# Substitutions in an antibody against a CAP domain-containing protein

The target is a CAP domain-containing protein from Rhodobacterales, possibly a single domain of it. The binding site spans several loops and neighboring parts of helices and strands.

Target sequence: MAASSIPNGLRFTVDPRAQGQASASLAGEVNEMRRQQGLPLLRSLGELDRIAAARAADMARNGYFSHYDARGETVIKRVRESGLSSCRTSENIAFGQDTPLQTAIEWMRSPGHRKAMLDSKVDYIGTARAVAQGRAYWVAVFSRLC

Starting antibody Fv: VH: QVQLQQSGPGLVKPSGTLSLTCAVSGASIADGGYWSWVRQSPGRGLEWIGGIFATGFAHYSPSLKSRVTMSVDQPKNQFSLHLTSVTAADTAVYYCARGGPNLDYWGQGTLVTVSS VL: DIQLTQSPSSLSVSVGDRVTITCRASQAIGSNLAWYQQKPGKAPKLLLYAASSLASGVPSRFSGSGSGTDFTLTISSLQPEDFATYYCQHAEDLIFFGGGTKVEIK

A model of the two together, with the target as the first chain:
Amino acid sequence: MAASSIPNGLRFTVDPRAQGQASASLAGEVNEMRRQQGLPLLRSLGELDRIAAARAADMARNGYFSHYDARGETVIKRVRESGLSSCRTSENIAFGQDTPLQTAIEWMRSPGHRKAMLDSKVDYIGTARAVAQGRAYWVAVFSRLC
Amino acid sequence: QVQLQQSGPGLVKPSGTLSLTCAVSGASIADGGYWSWVRQSPGRGLEWIGGIFATGFAHYSPSLKSRVTMSVDQPKNQFSLHLTSVTAADTAVYYCARGGPNLDYWGQGTLVTVSS
Amino acid sequence: DIQLTQSPSSLSVSVGDRVTITCRASQAIGSNLAWYQQKPGKAPKLLLYAASSLASGVPSRFSGSGSGTDFTLTISSLQPEDFATYYCQHAEDLIFFGGGTKVEIK
């Protein structure tokens, strides 16, 4: 399908460098913190990276910050639509951090975000970053495949 | 270049409905974005009321959720606020704005007084 | 709800003074904090976002710092046009504003 229209005054940029680079580094920082807590490392999954990238880009393009998108839907719906056999899905989002390390540290300092990062019942991760008009959005998607 | 122009009555009777409209120029609501209402009063300071997408899906402040609705008119490039069952506590300057996590464009403000 | 507490609520200063305003969040909000300037009869104007990034057209005498729960807005040398009320705002869990800091002429 053709891409949807781009809002006036905002330019949506999904940069393969931002998604790929930010994904690897952020996933690594999350896994380092899990290792320090004695938890199994999460495996990166390309489809979860794509879902995280779409989430980050959507927030950056539309200028909102929420787990709920314009259809009132969460990442759980996106994972279900992808065909992954997921039985547990959660999401961390962040805005304004310059680096993956800063993002992971600040998530660890937030009880709800910390709970998602250290969840012993998930086994896969997808991560992404999106920047538009100088605003950085970070997303991690955590999932258990069943 | 994005500009927000507000319209609507400045006087509303108690128990009535406050209705305001924000006209957008320099950007198209149909192209996306997140469009907010904020109010300001001496007793409450700045208070976010809600935000709406072009689709009509909205988030509302929990404190106002039961009395507030918002809507979008994409052909007219406008979004609107309706607050029902108003009391004197709803007297405030009302602003429309674009965005969240930060509000980068604001309307001029409309003082709405709730009085008999 | 994540509350924002600004201090001081007001201050009296002279042109040329260094002004420091603080904003404290009741829970960590990372860097998701904006600052606004509001002059009487006008809408708020976005001053800083992401804790420390200046909005377009904002003079370099304005700066922001902090992360987590403690944030600071600094005006390095106050100018006559800087007498205003300043608000912090986060969007970590819906949108919430601080109570404001009024900067007045001494």

Nothing here is measured: all structures and effects on binding are computed predictions. Numbering is sequential along each chain. Binder residues are marked VH or VL, and unmarked residues are the target's.

Initially, VH lies along the stretch from Asn62 to Gly72, while VL meets Phe95, Gly96, Gln102, Arg109 and Arg135. Each design is made from, and compared with, the baseline, the best design so far.

## Phenylalanine in place of VH Tyr34 and VL Tyr49, leucine in place of VH Phe53

Do these substitutions disrupt the binder's association with the target?

Yes, predicted association is severely disrupted. In the baseline, VH Tyr34 makes a backbone hydrogen bond with Asn62 and rests on Tyr64, VH Phe53 covers Tyr64, Asp69 and Ala70, and VL Tyr49 meets Arg135. The variant cannot be placed reliably. Altered aromatic packing may matter, but no single substitution can be blamed.

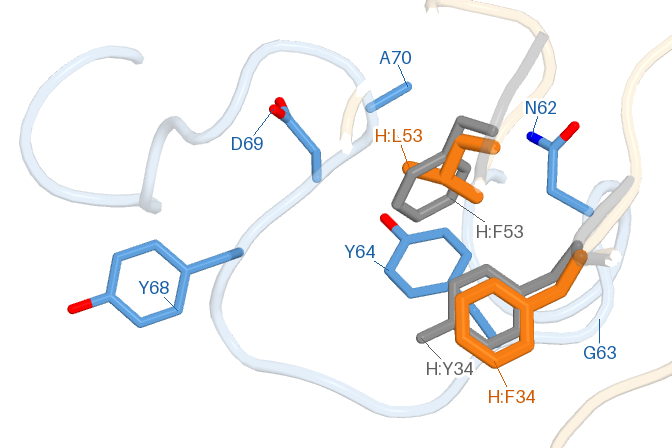
VH Phe34 and VH Leu53 are overlaid on the baseline pose near Asn62, Tyr64 and Ala70, with old side chains gray, new ones orange and target residues blue. Dashes in these pictures mark polar contacts in a single prediction; only those that persist from model to model count as bonds in the text.

## Glutamine in place of VH Phe57

Is the VH Gln57 variant a stronger binder?

Yes, it is predicted to be stronger. This CDR-H2 position keeps Ala70 and Gly72 as neighbors and trades Tyr68 for Arg71. A flexible, polar amide may suit this partly charged loop better than a phenyl ring. This design becomes the baseline.

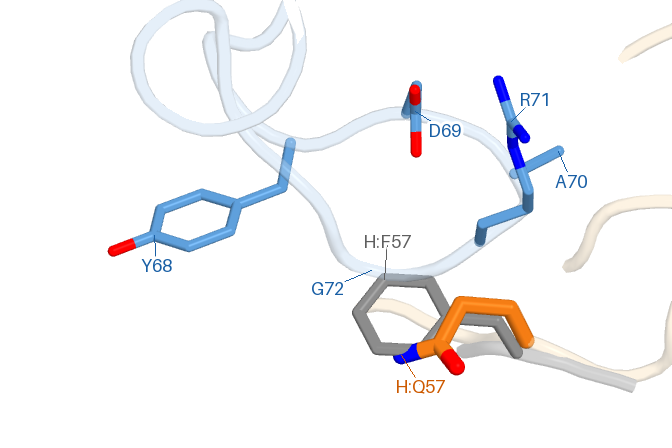
Glutamine replaces VH Phe57 beside Tyr68, Ala70, Arg71 and Gly72.

## Proline in place of VL Ala50

What does proline in place of VL Ala50 do to binding?

It greatly weakens predicted binding. The CDR-L2 alanine sits against Gly96, whereas the variant has no dependable pose. Proline adds bulk and restricts the backbone, which a close fit may not allow.

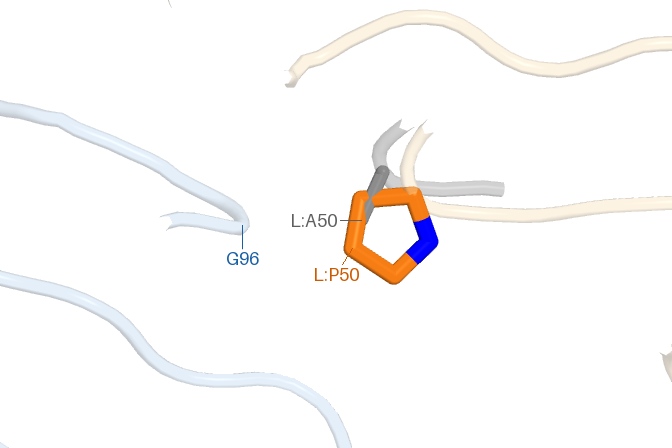
VL Pro50 is overlaid on the baseline pose beside Gly96.

## Methionine in place of VH Ser28, leucine in place of VH Tyr34, proline in place of VH Gln57

Can you tell whether this combination improves or worsens binding?

It worsens modelled binding sharply. VH Ser28 has no steady contact to lose, but VH Tyr34 engages Asn62 and Tyr64, and VH Gln57 lies along Ala70 to Gly72. The new pose is uncertain; losing the ring or stiffening CDR-H2 could each contribute.

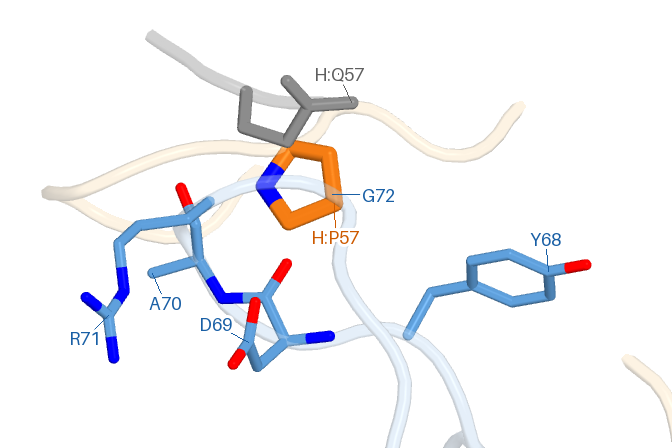
VH Pro57 is overlaid on the baseline pose near Ala70, Arg71 and Gly72.

## Serine in place of VH Asn102

Does serine in place of VH Asn102 disrupt association?

No, association is predicted to be promoted. The CDR-H3 asparagine leans on Arg135, while serine touches and hydrogen-bonds to Thr13. The pose shifts, bringing VL Tyr49 against Gln133 and VL Ala50 against Phe95 and Arg135. The shorter side chain may let VL settle closer. This design becomes the baseline.

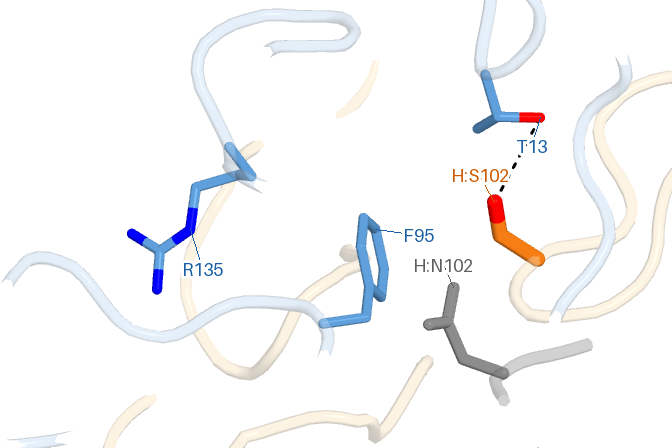
Serine replaces VH Asn102 among Thr13, Phe95 and Arg135.

## Histidine in place of VH Tyr34, serine in place of VH Thr55 and VL Ala91

Is this variant a stronger binder?

No, it is predicted to be much weaker, with no reliable pose. In the baseline, VH Tyr34 holds Asn62 and Tyr64, VH Thr55 hydrogen-bonds to the Ala70 backbone, and VL Ala91 grazes Phe65. Every design replacing VH Tyr34 so far fares badly, which suggests it matters, although it never changes alone.

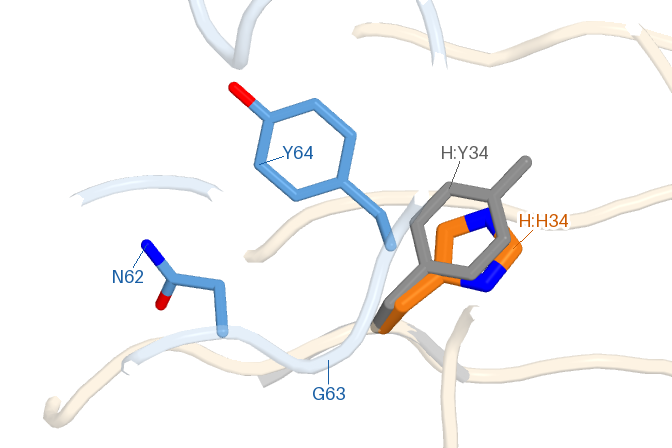
VH His34 is overlaid on the baseline pose near Asn62, Gly63 and Tyr64.

## Isoleucine in place of VL Glu92

What does isoleucine in place of VL Glu92 do to binding?

It weakens computed binding substantially. The CDR-L3 glutamate lies against Phe65, and the variant's placement is unresolved. A hydrophobic residue might seem a natural partner for that ring, but isoleucine's branched shape or lack of charge may fit poorly.

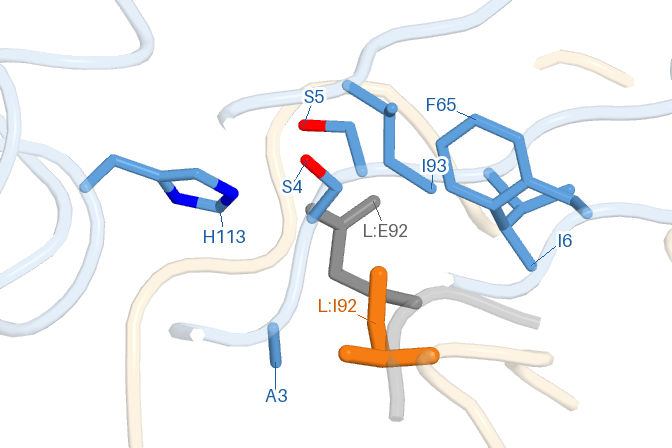
Isoleucine replaces VL Glu92, shown with Phe65, Ile93 and His113.

## Glutamine in place of VH His59, isoleucine in place of VH Leu103, valine in place of VL Ser31

Can you tell whether these substitutions improve or worsen binding?

They improve predicted binding. VH Gln59 hydrogen-bonds to Ser66, where histidine reaches the Tyr68 backbone. VL Val31 gives up serine's hydrogen bond to Gln102 but touches Gln97 as well as Gly96. VH position 103 has no steady contact either way.

As the pose shifts, VL Ala50 moves from Phe95 to Gly96 and VL Tyr49 releases Gln133. The credit cannot be divided, and all three substitutions enter the baseline.

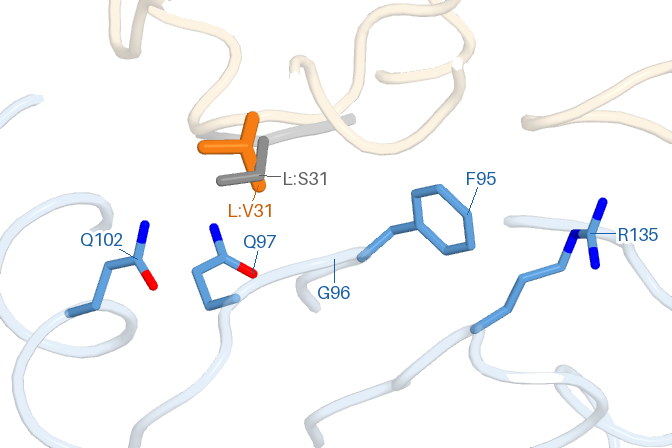
Valine replaces VL Ser31 near Gly96, Gln97 and Gln102.

## Leucine in place of VH Phe53, isoleucine in place of VH Pro101, phenylalanine in place of VL Tyr49

Does this combination disrupt association?

Yes, modelled association is badly disrupted, leaving no trustworthy pose. In the baseline, VH Pro101 nestles among Tyr64, Phe65 and Phe95, VH Phe53 covers Tyr64, Asp69 and Ala70, and VL Tyr49 meets Arg135. Proline packs well against aromatic rings, but the other substitutions also appear in an earlier losing design, so its role remains uncertain.

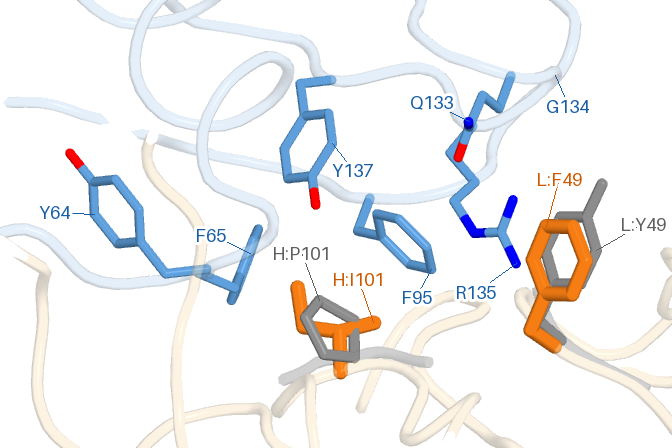
VH Ile101 and VL Phe49 are overlaid on the baseline pose near Tyr64, Phe65, Phe95 and Arg135.

## Isoleucine in place of VL Glu92, on the updated baseline

Is the VL Ile92 variant a stronger binder in this setting?

No, it is again predicted to be far weaker. Isoleucine touches Phe65 as glutamate does, but VL Asn32 loses Phe95. The substitution may unsettle neighboring contacts even while keeping its own.

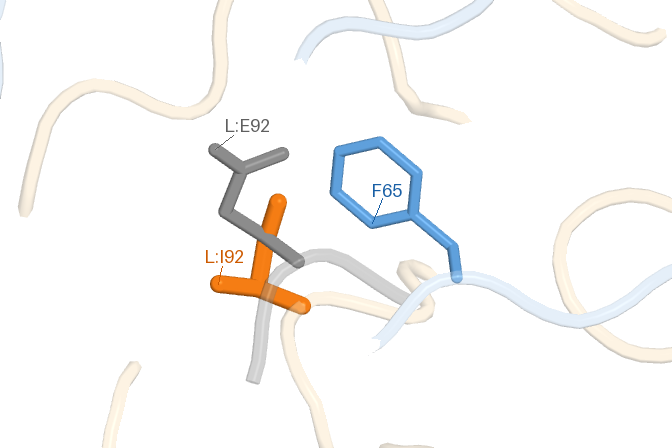
Isoleucine replaces VL Glu92 beside Phe65, with the baseline overlaid on the new pose.

## Aspartate in place of VL Asn32

What does aspartate in place of VL Asn32 do to binding?

It greatly weakens predicted binding. This CDR-L1 position switches from Phe95 to Phe65. The side chains are nearly the same shape, so the likely cost is placing a charge among aromatic rings, or losing the amide's hydrogen-bond donor.

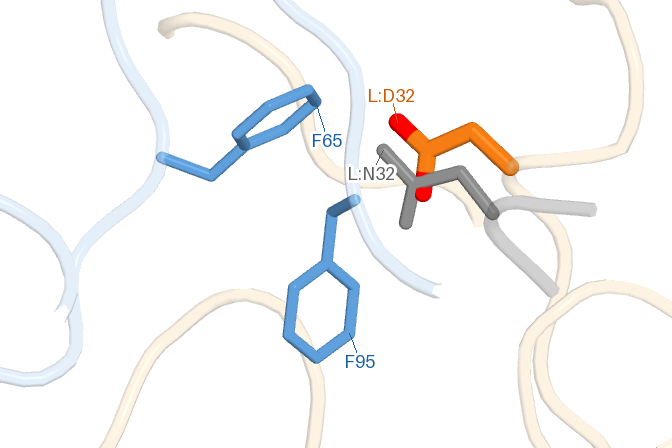
Aspartate replaces VL Asn32 near Phe65 and Phe95.

## Leucine in place of VL Ala50

Can you tell whether leucine here improves or worsens binding?

It worsens computed binding severely. Alanine fits against Gly96, while the leucine variant has no settled placement. Together with the proline result, this suggests room for little more than a methyl group.

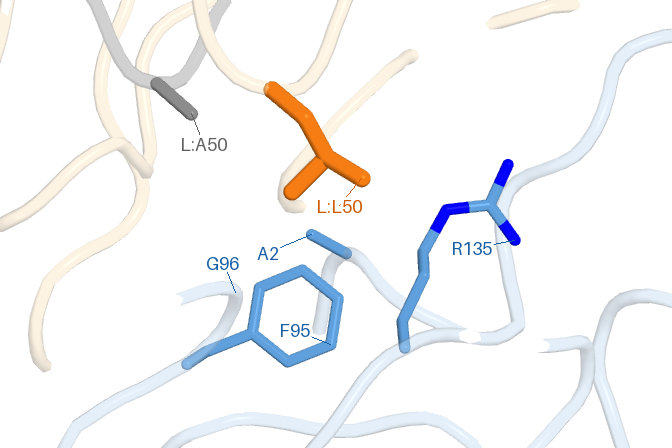
Leucine replaces VL Ala50, shown with Phe95, Gly96 and Arg135.

## Threonine in place of VH Gly33

Does threonine in place of VH Gly33 disrupt association?

Yes, predicted association is heavily disrupted. The CDR-H1 glycine hydrogen-bonds through its backbone to Asn62. Threonine instead touches Val14 in a shifted pose, and VL Ala50 loses Gly96. Having no side chain probably permits the close approach or backbone shape that the bond needs.

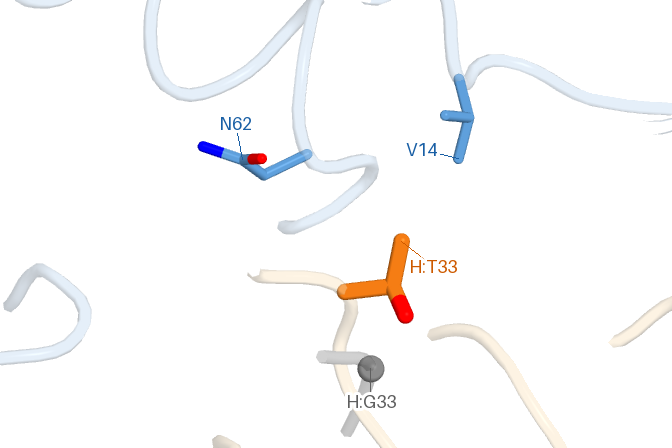
Threonine replaces VH Gly33, shown with Val14 and Asn62.

## Valine in place of VH Thr55, leucine in place of VL Ala28, arginine in place of VL Asn32

Is this variant a stronger binder?

No, it is expected to be far weaker, and its pose is unclear. In the baseline, VH Thr55 hydrogen-bonds to the Ala70 backbone, VL Ala28 meets Arg109 and Ser110, and VL Asn32 touches Phe95. Valine lacks the bonding hydroxyl, leucine adds bulk, and arginine adds bulk and charge; any could contribute.

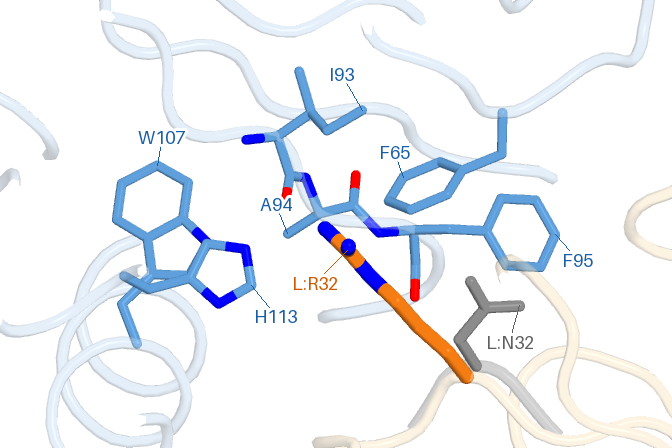
VL Arg32 is overlaid on the baseline pose near Phe65, Phe95 and Trp107.

## Tyrosine in place of VL Asn32

What does tyrosine in place of VL Asn32 do to binding?

It weakens modelled binding sharply. Tyrosine keeps Phe95, adds Phe65 and Ala94, and hydrogen-bonds to Gln97. The pose shifts: VH Ser102 reaches Phe95, VH Asp104 forms a salt bridge with Arg135, and VL Val31 leaves Gly96 and Gln97 for Glu106. The added contacts do not explain the loss, though the large ring may displace VL from a better fit.

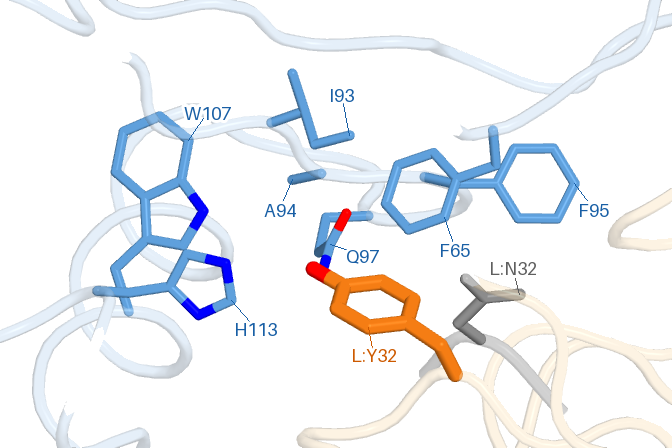
Tyrosine replaces VL Asn32 among Phe65, Ala94, Phe95 and Gln97.

## Threonine in place of VL Val31

Can you tell whether threonine here improves or worsens binding?

Neither; the prediction looks neutral. Valine rests against Gly96 and Gln97. Threonine keeps Gly96 and hydrogen-bonds to the Phe95 and Gln97 backbones, while VL Tyr49 bonds to the Gln133 backbone and VL Ala50 touches Phe95. The new bonds may only repay the cost of shedding water. The baseline keeps valine.

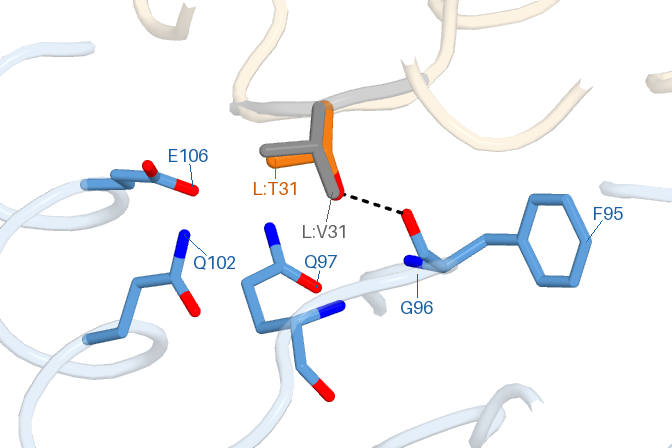
Threonine replaces VL Val31 near Phe95, Gly96 and Gln97, with the baseline overlaid on the new pose.

## Aspartate in place of VH Gly32

Does aspartate in place of VH Gly32 disrupt association?

No, predicted association is essentially unaffected. The CDR-H1 glycine only brushes Asn62, whereas aspartate lies against Arg61 and forms a salt bridge. Such pairs often gain little because water competes for both charges. The baseline keeps glycine.

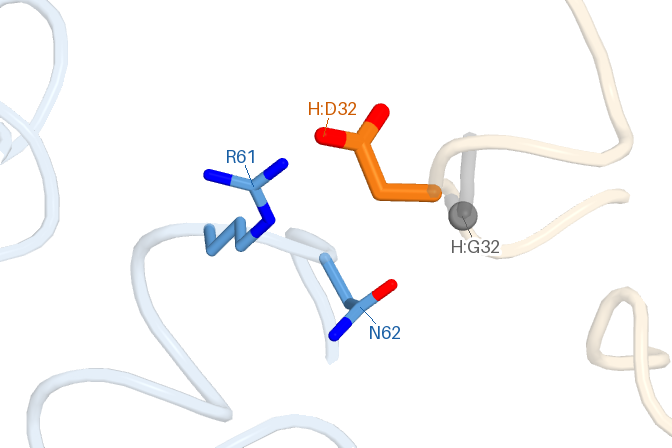
Aspartate replaces VH Gly32 beside Arg61 and Asn62.

## The resulting design

The best design carries glutamine in place of VH Phe57 and VH His59, serine in place of VH Asn102, isoleucine in place of VH Leu103, and valine in place of VL Ser31. It is predicted to bind far better than the start, with a confidently modelled interface.

Final sequence: VH: QVQLQQSGPGLVKPSGTLSLTCAVSGASIADGGYWSWVRQSPGRGLEWIGGIFATGQAQYSPSLKSRVTMSVDQPKNQFSLHLTSVTAADTAVYYCARGGPSIDYWGQGTLVTVSS VL: DIQLTQSPSSLSVSVGDRVTITCRASQAIGVNLAWYQQKPGKAPKLLLYAASSLASGVPSRFSGSGSGTDFTLTISSLQPEDFATYYCQHAEDLIFFGGGTKVEIK

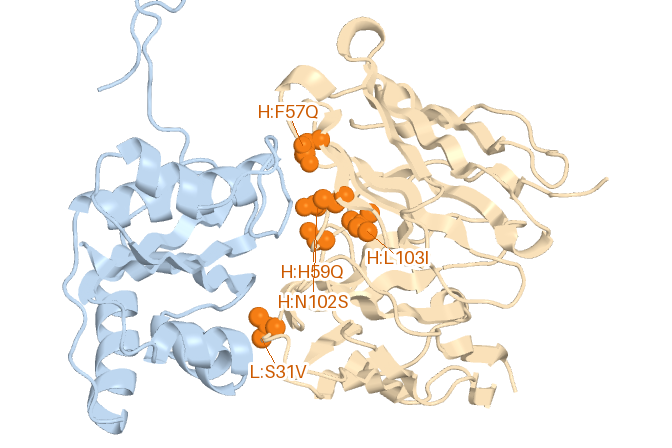
The final complex shows the target in pale blue, the binder in pale orange and the substituted side chains as orange spheres.

## What this target wants

The predictions favor a close fit around Tyr64, Phe65 and Phe95. VH Pro101 touches these rings, VH Tyr34 and VH Phe53 add aromatic packing at Tyr64, and VL Tyr49 meets Arg135. Hydrogen bonds tie the backbones of VH Gly33 and VH Tyr34 to Asn62, VH Gly100 to Gly63, and VH Thr55 to Ala70. Of these binder residues, only VH Gly33 is changed alone.

They favor polar side chains at VH 57 and VH 102: glutamine along Ala70 to Gly72, and a small serine, which bonds to Arg135 in the final pose. VH Gln59, VH Ile103 and VL Val31 are supported as a group, with threonine serving about equally at VL 31.

They disfavor threonine at VH Gly33, bulk or proline at VL Ala50, charge or a large ring at VL Asn32, and isoleucine at VL Glu92. Extra hydrogen bonds and salt bridges do not by themselves ensure better predicted binding.